Nanobody mutations against a Pab87-related domain

The target is the peptidase S12 Pab87-related C-terminal domain-containing protein from a Gammaproteobacteria bacterium.

Target sequence: MEQELRAVAKLSAEQLSRFAGAYEMPEYETFNVRVVGDYLEMASGSFDPPMMVLPKGSTEFFSVDDGEIVTFDVEGEEVLGFEVWSLRAERVRQ

Starting nanobody, numbered sequentially along the chain: EVQLVESGGGVVQPGGSLRLSCVASRITGPLPAMAWYRQTPGNQRDWLATITVDGRANYADSVKGRFTVSRDNAKNTVYLQMNSLRPEDTALYYCRDKIYRYWGQGTLVTVSS

Structure prediction before any mutation:
Amino acid sequence: MEQELRAVAKLSAEQLSRFAGAYEMPEYETFNVRVVGDYLEMASGSFDPPMMVLPKGSTEFFSVDDGEIVTFDVEGEEVLGFEVWSLRAERVRQ
Amino acid sequence: EVQLVESGGGVVQPGGSLRLSCVASRITGPLPAMAWYRQTPGNQRDWLATITVDGRANYADSVKGRFTVSRDNAKNTVYLQMNSLRPEDTALYYCRDKIYRYWGQGTLVTVSS
Repeated sequence: MEQELRAVAKLSAEQLSRFAGAYEMPEYETFNVRVVGDYLEMASGSFDPPMMVLPKGSTEFFSVDDGEIVTFDVEGEEVLGFEVWSLRAERVRQ
Repeated sequence: EVQLVESGGGVVQPGGSLRLSCVASRITGPLPAMAWYRQTPGNQRDWLATITVDGRANYADSVKGRFTVSRDNAKNTVYLQMNSLRPEDTALYYCRDKIYRYWGQGTLVTVSS
């Protein structure tokens, strides 16, 4: 059997915290990303249930809801944005 | 405020087909990524399919090969073509936008002989 696909990576709270913040998706809305334990929650709008995303790698996450991949755009220590659903969101001021 | 209205549900025999529609209104930008869910009494909503803005689709294993999601951006509408229906597909079907996270009211599908 080839190497088993294990989607969940372990990231520290410090590693996760760099992704927290607001991200603007042009023509749509701002997404808010926050750390919850060992994963991230992402939501547009203040009252919707957040999307739970688990680490797949150092900058890639997957949605437990529908398996979509969220890829954060990192340059050095800077988190610039993310991509999901074939759309891009840009980090709003740090 | 965005409104989502599902339609096309009904009663159908096993092996039959139905096409569901979800029309979005009061939307100010392009229709975002959309998903279909279903729910039976006493259970959580189950994800079925997601379609991205550019038309790429993903499916839950339980419906893959039988259900097809599509979209018509000019009409702010998404569709769920359901083929080879089984009694276990009986449920209330919902659409949902993935960005604003609104739900529709649902449309009932009953598969019964």

All structures and binding changes here are computed predictions, not laboratory measurements.

Round 1. In the binder, A33 (CDR1) rests on the target's W85, T50 (CDR2) hydrogen-bonds to its D66, and K98 (CDR3) forms salt bridges with its D65 and D66 while touching W85. Does A33I/T50N/K98H make binding less effective? Result: Yes, it is predicted to be far less effective, so the starting design remains the parent sequence. No reliable complex emerges. Histidine is short and mostly uncharged, a likely poor substitute for lysine, but the three mutations cannot be separated.

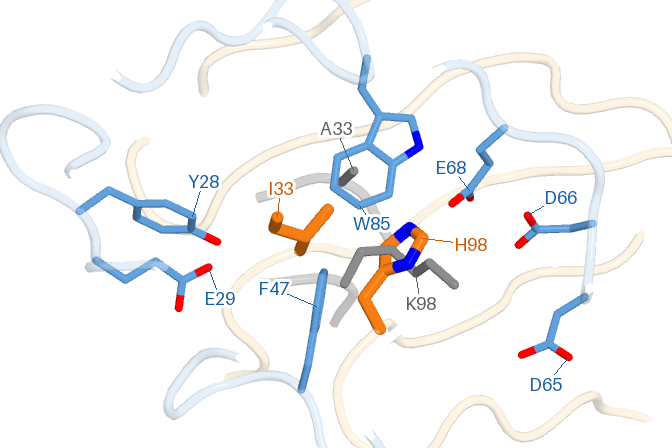
K98H and A33I near the target's D65, D66 and W85, with old side chains gray, new ones orange and target residues blue. These views use one predicted model apiece and draw its polar contacts as dashes; only those that persist from model to model count as bonds in the text.

Round 2. The binder's K98 bridges the target's D65 and D66 and lies against W85. After K98F alone, does binding go down? Result: Yes, predicted binding falls sharply, and no dependable pose is found. Phenylalanine could in principle stack on tryptophan, but it offers the two aspartates no positive charge, which probably matters more.

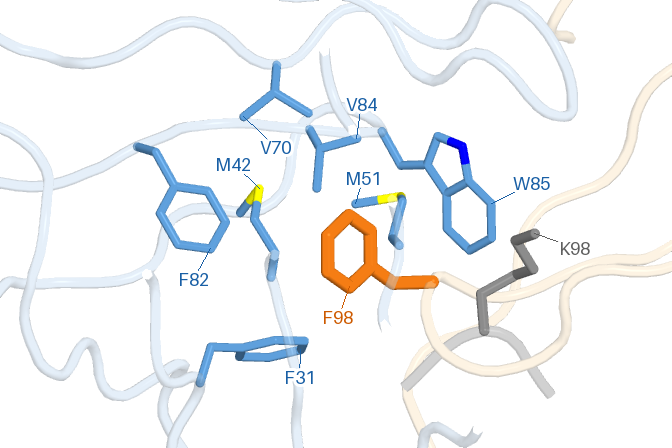
K98F with target residues including F31, M42, V84 and W85.

Round 3. The binder's I99, in CDR3, nestles among the target's M25, Y28, F31 and W85, and its backbone hydrogen-bonds to S44. What is the expected effect of I99L? Result: It is expected to diminish binding greatly, with no trustworthy placement of the binder. Leucine is the same size as isoleucine but branches farther from the backbone, so this hydrophobic patch seems sensitive to shape.

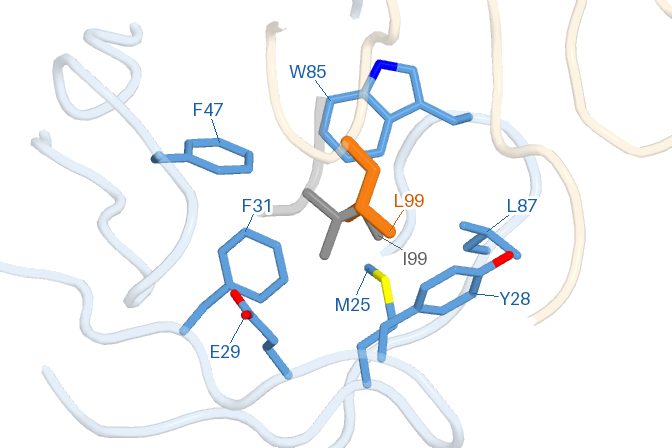
I99L with the target's M25, Y28, F31 and W85.

Round 4. In the binder's CDR2, R56 forms a salt bridge with the target's E68. Does R56K make binding less effective? Result: Yes, far less in the prediction, which yields no reliable complex. The charge is preserved, so arginine's longer reach and broader hydrogen-bonding tip may be what counts, though no new contacts are available to confirm this.

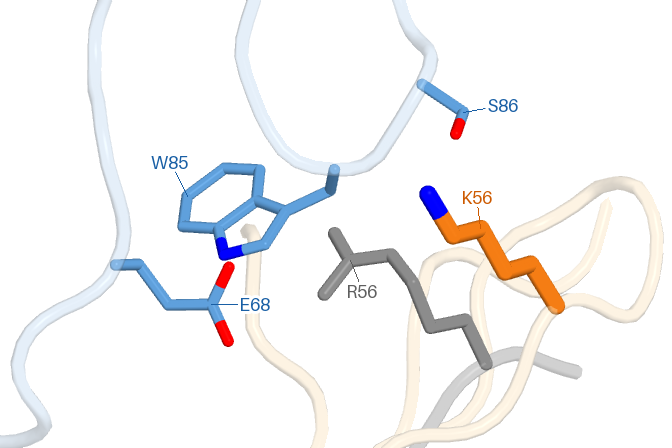
R56K with the target's E68, W85 and S86.

Round 5. The binder's A33 touches the target's W85, D54 (CDR2) hydrogen-bonds to its S86, and Y100 (CDR3) lies against its Y28 and E29. After A33G/D54F/Y100S, does binding drop? Result: Yes, predicted binding drops steeply, and the binder's position becomes uncertain. The mutations remove a methyl group, a hydrogen-bond acceptor and an aromatic ring, and any of these could contribute.

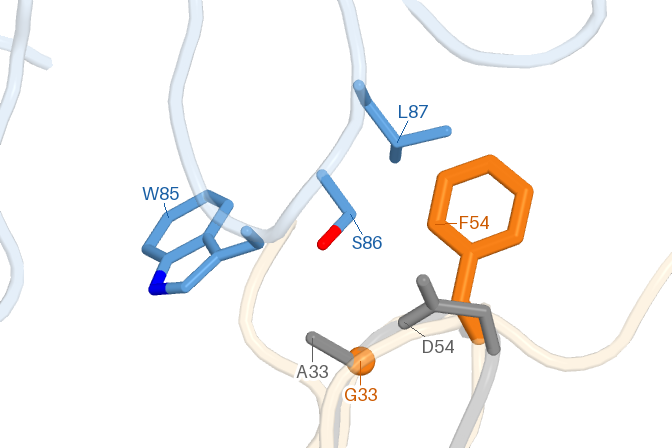
D54F and A33G laid onto the earlier design's pose, beside the target's W85, S86 and L87.

Round 6. The binder's N58, in CDR2, only grazes the target's E68. What is the expected effect of N58R? Result: It is expected to enhance binding, and this variant becomes the parent sequence. R58 lies along the target's E68, forms a salt bridge with it and hydrogen-bonds to the backbone of D66. The binder's P30 also gains a backbone hydrogen bond to the target's Y28. A long, positive side chain appears to reach acidic surface that asparagine leaves largely unused.

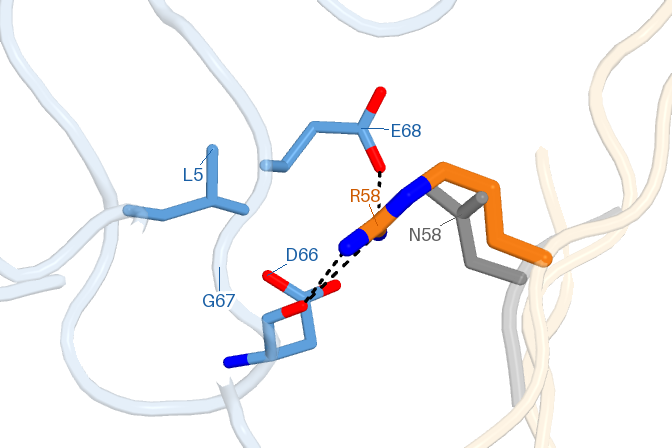
N58R with the target's D66, G67 and E68.

Round 7. The binder's R58 now engages the target's E68 and the backbone of D66. Does R58L make binding less effective? Result: Yes, it is predicted to be less effective, and arginine stays. L58 hardly reaches either residue, and the bond from the binder's P30 to the target's Y28 disappears. Like asparagine, leucine lacks the length and charge that this site seems to reward.

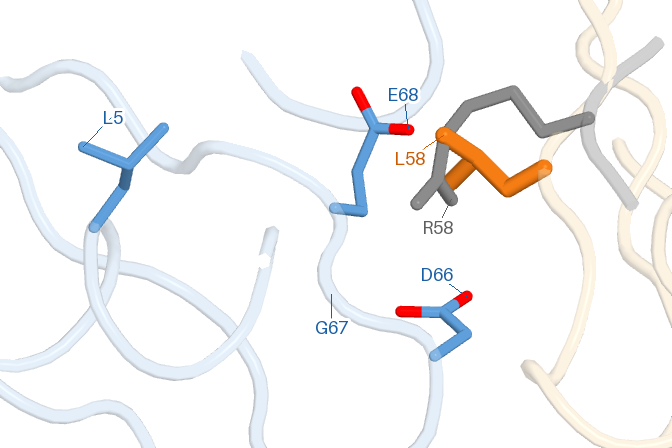
R58L with the target's D66, G67 and E68.

Round 8. With R58 in place, the binder's I99 contacts the target's Y28, F31 and W85 and keeps its backbone bond to S44. After I99L in this background, does binding go down? Result: Yes, predicted binding goes down, though less drastically than in round 3. L99 keeps all those contacts and also touches the target's M25, so the contacts do not explain the loss. Isoleucine's branching may simply fit better.

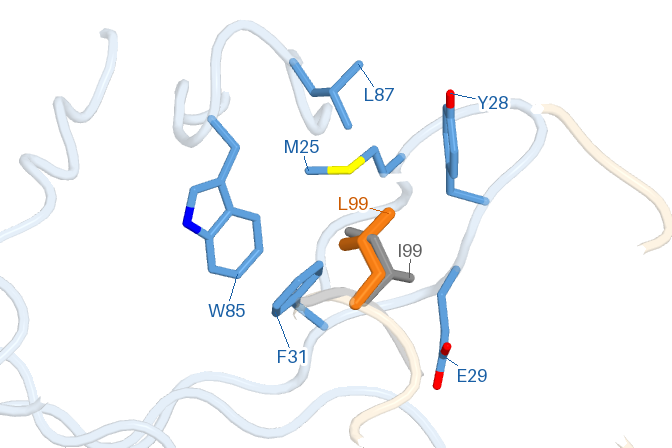
I99L with the target's M25, Y28, F31, W85 and L87.

Round 9. In the parent sequence, Y100 rests against the target's E29. What is the expected effect of Y100W? Result: It is expected to have essentially no effect, and the mutation is not carried forward. W100 touches the target's Y28 and E29 and hydrogen-bonds to E29. The position evidently accepts a larger ring, but added contacts need not improve predicted binding.

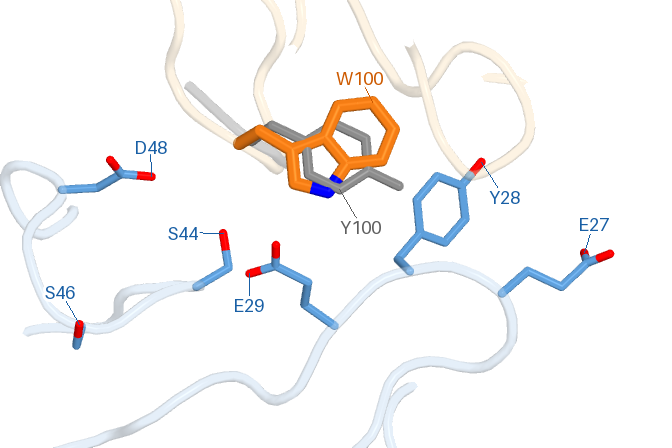
Y100W with the target's E27, Y28, E29 and S44.

Round 10. Here the binder's D54 only brushes the target's S86, R96 (CDR3) brushes its D48, and I99 sits against its Y28, F31 and W85. Does D54N/R96T/I99V make binding less effective? Result: Yes, it is predicted to be much less effective, with no convincing pose. Valine may underfill the hydrophobic patch, but two charges are removed at the same time, so the cause remains open.

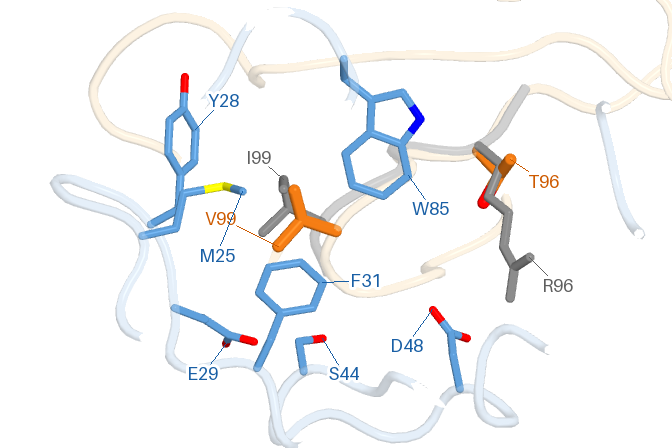
I99V and R96T laid onto the earlier design's pose, with the target's Y28, F31, D48 and W85.

Round 11. The binder's K98 still pairs with the target's D65 and D66 and leans on W85. After K98P, does binding fall? Result: Yes, it is predicted to fall a long way, and no reliable complex forms. As with phenylalanine, the likely cost is the loss of both salt bridges. Proline may also distort the CDR3 backbone next to I99.

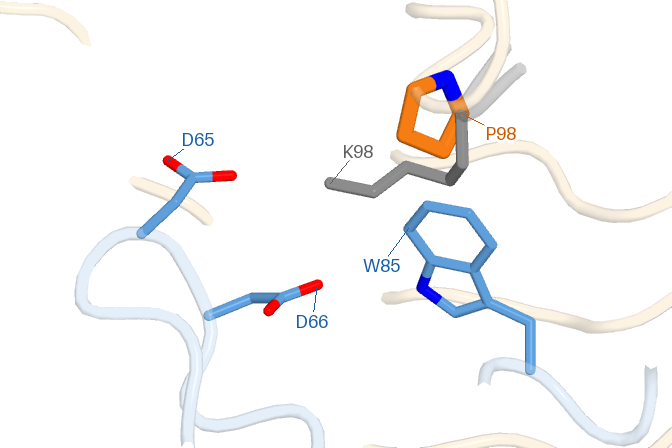
K98P laid onto the earlier design's pose, with the target's D65, D66 and W85.

Round 12. The binder's A33 presents a single methyl group to the target's W85. What is the expected effect of A33L? Result: It is expected to diminish binding severely, leaving the pose unresolved. Leucine is a reasonable chemical partner for tryptophan, so the likelier problem is too little room.

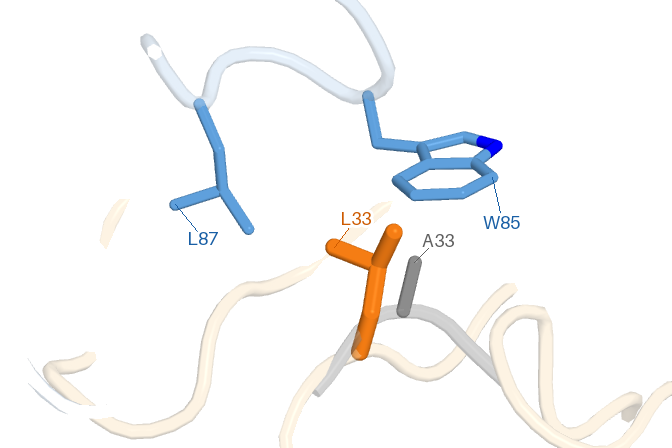
A33L with the target's W85 and L87.

Round 13. The binder's G29 (CDR1) skims the target's E27, Y100 rests on its E29, and R101 (CDR3) contacts its D48 and hydrogen-bonds to the backbone of P49. Does G29S/Y100R/R101Q make binding less effective? Result: No, it is predicted to be more effective, and all three mutations enter the parent sequence. S29 touches the target's E27 and hydrogen-bonds to its backbone. R100 lies on the target's Y28 and makes a backbone hydrogen bond to S46, which Q101 only grazes. Elsewhere, the binder's R96 gains a salt bridge with the target's D65 and I99 reaches L87, while P30 stops packing against E27 and R58 against E68. The interface seems to resettle, and no single mutation can be credited.

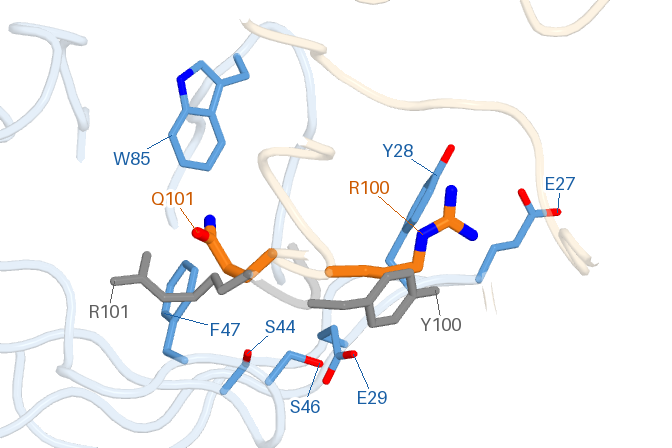
Y100R and R101Q with the target's Y28, E29, S44, S46 and F47.

Round 14. The binder's I99 is now surrounded by the target's M25, Y28, E29, F31, W85 and L87. After I99F, does binding go down? Result: Yes, predicted binding goes down sharply. F99 keeps the core contacts but loses the target's E29 and L87, and the binder's S29 lets go of the target's E27. The rigid ring probably fits poorly and shifts the neighboring loop, again suggesting that being hydrophobic is not enough here.

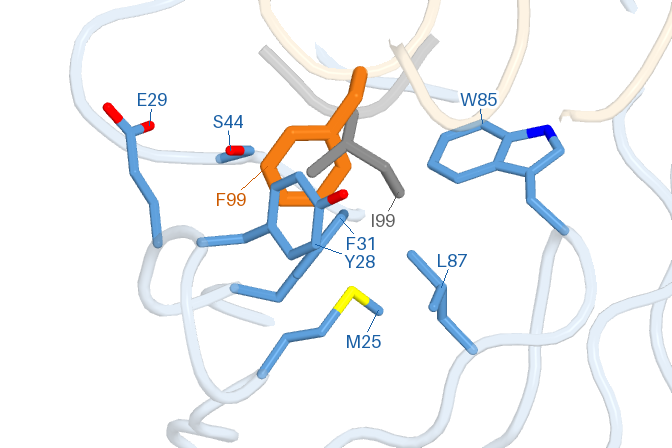
I99F with the target's M25, Y28, E29, F31, W85 and L87.

Round 15. The binder's K98 retains its salt bridges to the target's D65 and D66 and its contact with W85. What is the expected effect of K98Y? Result: It is expected to diminish binding greatly, and no credible pose remains. Tyrosine can donate a hydrogen bond to an aspartate, but that apparently cannot replace a positive charge serving two of them.

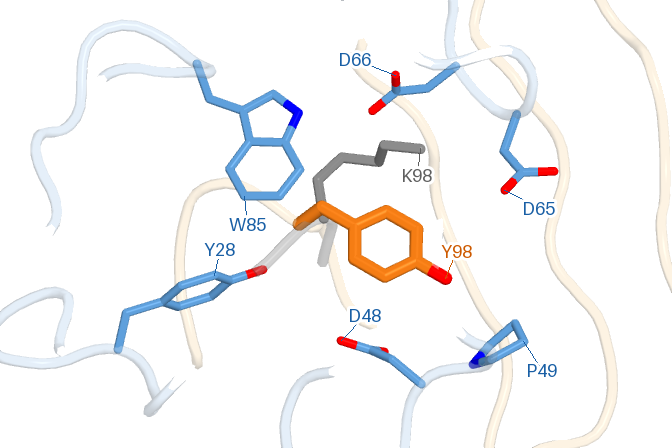
K98Y with the target's D65, D66 and W85.

Round 16. In the current parent sequence, A33 still sits against the target's W85. Does A33Y make binding less effective? Result: Yes, far less according to the prediction, which cannot place the binder reliably. Together with leucine, this suggests that a side chain projecting far from the backbone crowds the target's tryptophan.

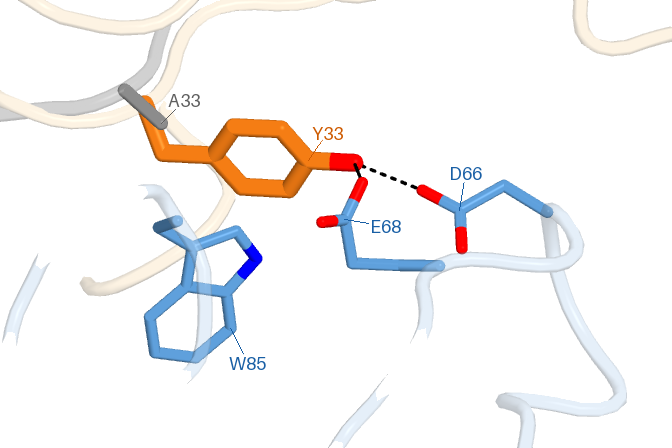
A33Y with the target's D66, E68 and W85.

Round 17. The binder's A33 has the target's W85 as its only packing partner. After A33P, does binding go down? Result: No, predicted binding rises greatly instead, and P33 joins the parent sequence. It contacts both the target's W85 and L87. The binder's P30 now packs against the target's E27 and Y28, and R58 against E68, although the hydrogen bonds from S29 to E27 and from P30 to Y28 are lost. Proline's ring stays close to the backbone, so it probably adds nonpolar contact without crowding, and may also steady CDR1.

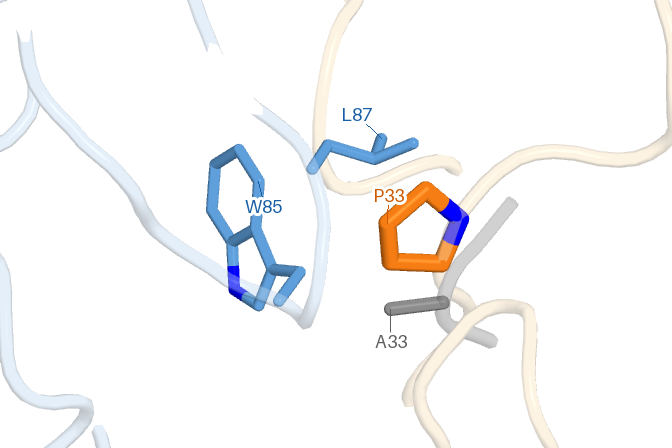
A33P with the target's W85 and L87.

Round 18. In this parent sequence, D54 hydrogen-bonds to the target's S86. What is the expected effect of D54E? Result: It is expected to diminish binding, so aspartate stays. E54 scarcely meets the target's S86, and the binder's adjacent V53 loses contact with the target's L87. Since the charge is unchanged, the extra methylene probably spoils a short-range fit.

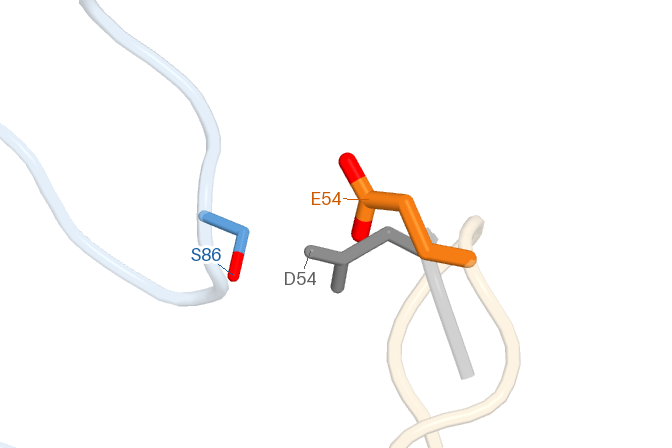
D54E with the target's S86.

Round 19. The binder's P33 lies against the target's W85 and L87. Does P33V make binding less effective? Result: Yes, it is predicted to be far less effective. V33 keeps the target's W85 but loses L87, which the binder's I99 now touches. The binder's S29 and P30 both come away from the target's Y28, and P30 also leaves E27. Valine is close to proline in size, so proline's advantage likely comes from its ring shape and its hold on the CDR1 backbone.

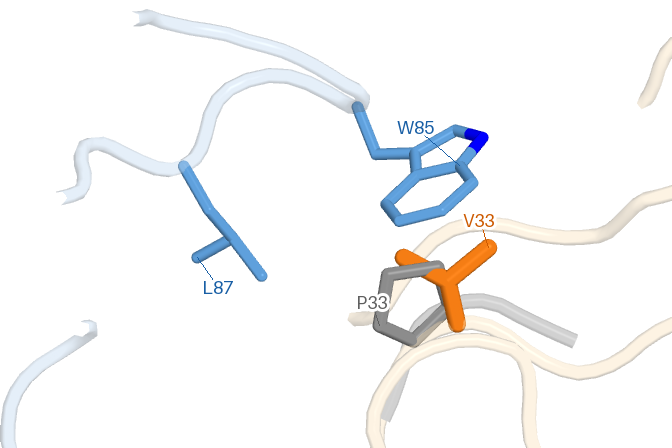
P33V with the target's W85 and L87.

The best design overall is the round 17 variant, G29S/A33P/N58R/Y100R/R101Q. It has a confidently modelled interface and is predicted to bind far better than the starting nanobody.

Final sequence: EVQLVESGGGVVQPGGSLRLSCVASRITSPLPPMAWYRQTPGNQRDWLATITVDGRARYADSVKGRFTVSRDNAKNTVYLQMNSLRPEDTALYYCRDKIRQYWGQGTLVTVSS

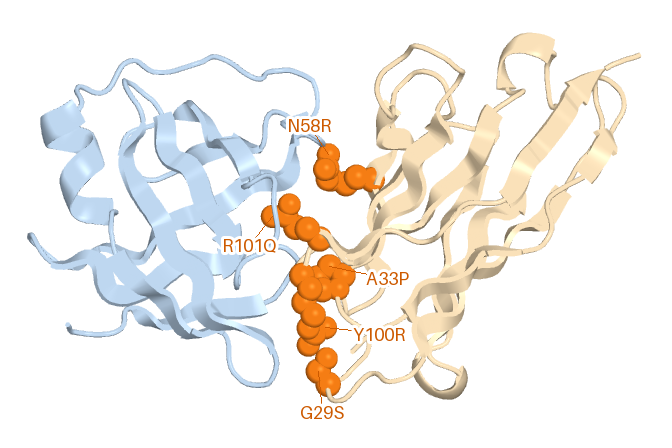
The whole final complex, with the target pale blue, the binder pale orange and side chains that differ from the start as orange spheres.

What does this target want from a binder? The predictions favor positive side chains facing its acidic D65, D66 and E68. On the binder, that means lysine at 98 and arginine at 58, with R96 also pairing with the target's D65. They favor keeping R56 too, since lysine fares badly there in the starting design, although R56 is not among the final contacts. The binder's Y37, W47 and T50 also meet the target's two aspartates, but none is tested alone.

On the hydrophobic surface formed by the target's M25, Y28, F31, W85 and L87, the predictions favor precise shapes: isoleucine at binder position 99 and proline at 33. Beside it, the short D54 of the binder suits the target's S86. Binder position 100 looks more tolerant, accepting tyrosine, tryptophan and, in combination with other mutations, arginine, which forms a salt bridge with the target's E29 in the final model.

The predictions argue against uncharged residues at binder positions 58 and 98, bulky side chains at 33 or valine in place of its proline, and leucine or phenylalanine at 99. Even seemingly conservative mutations deserve caution, as I99L, R56K and D54E all lower predicted binding.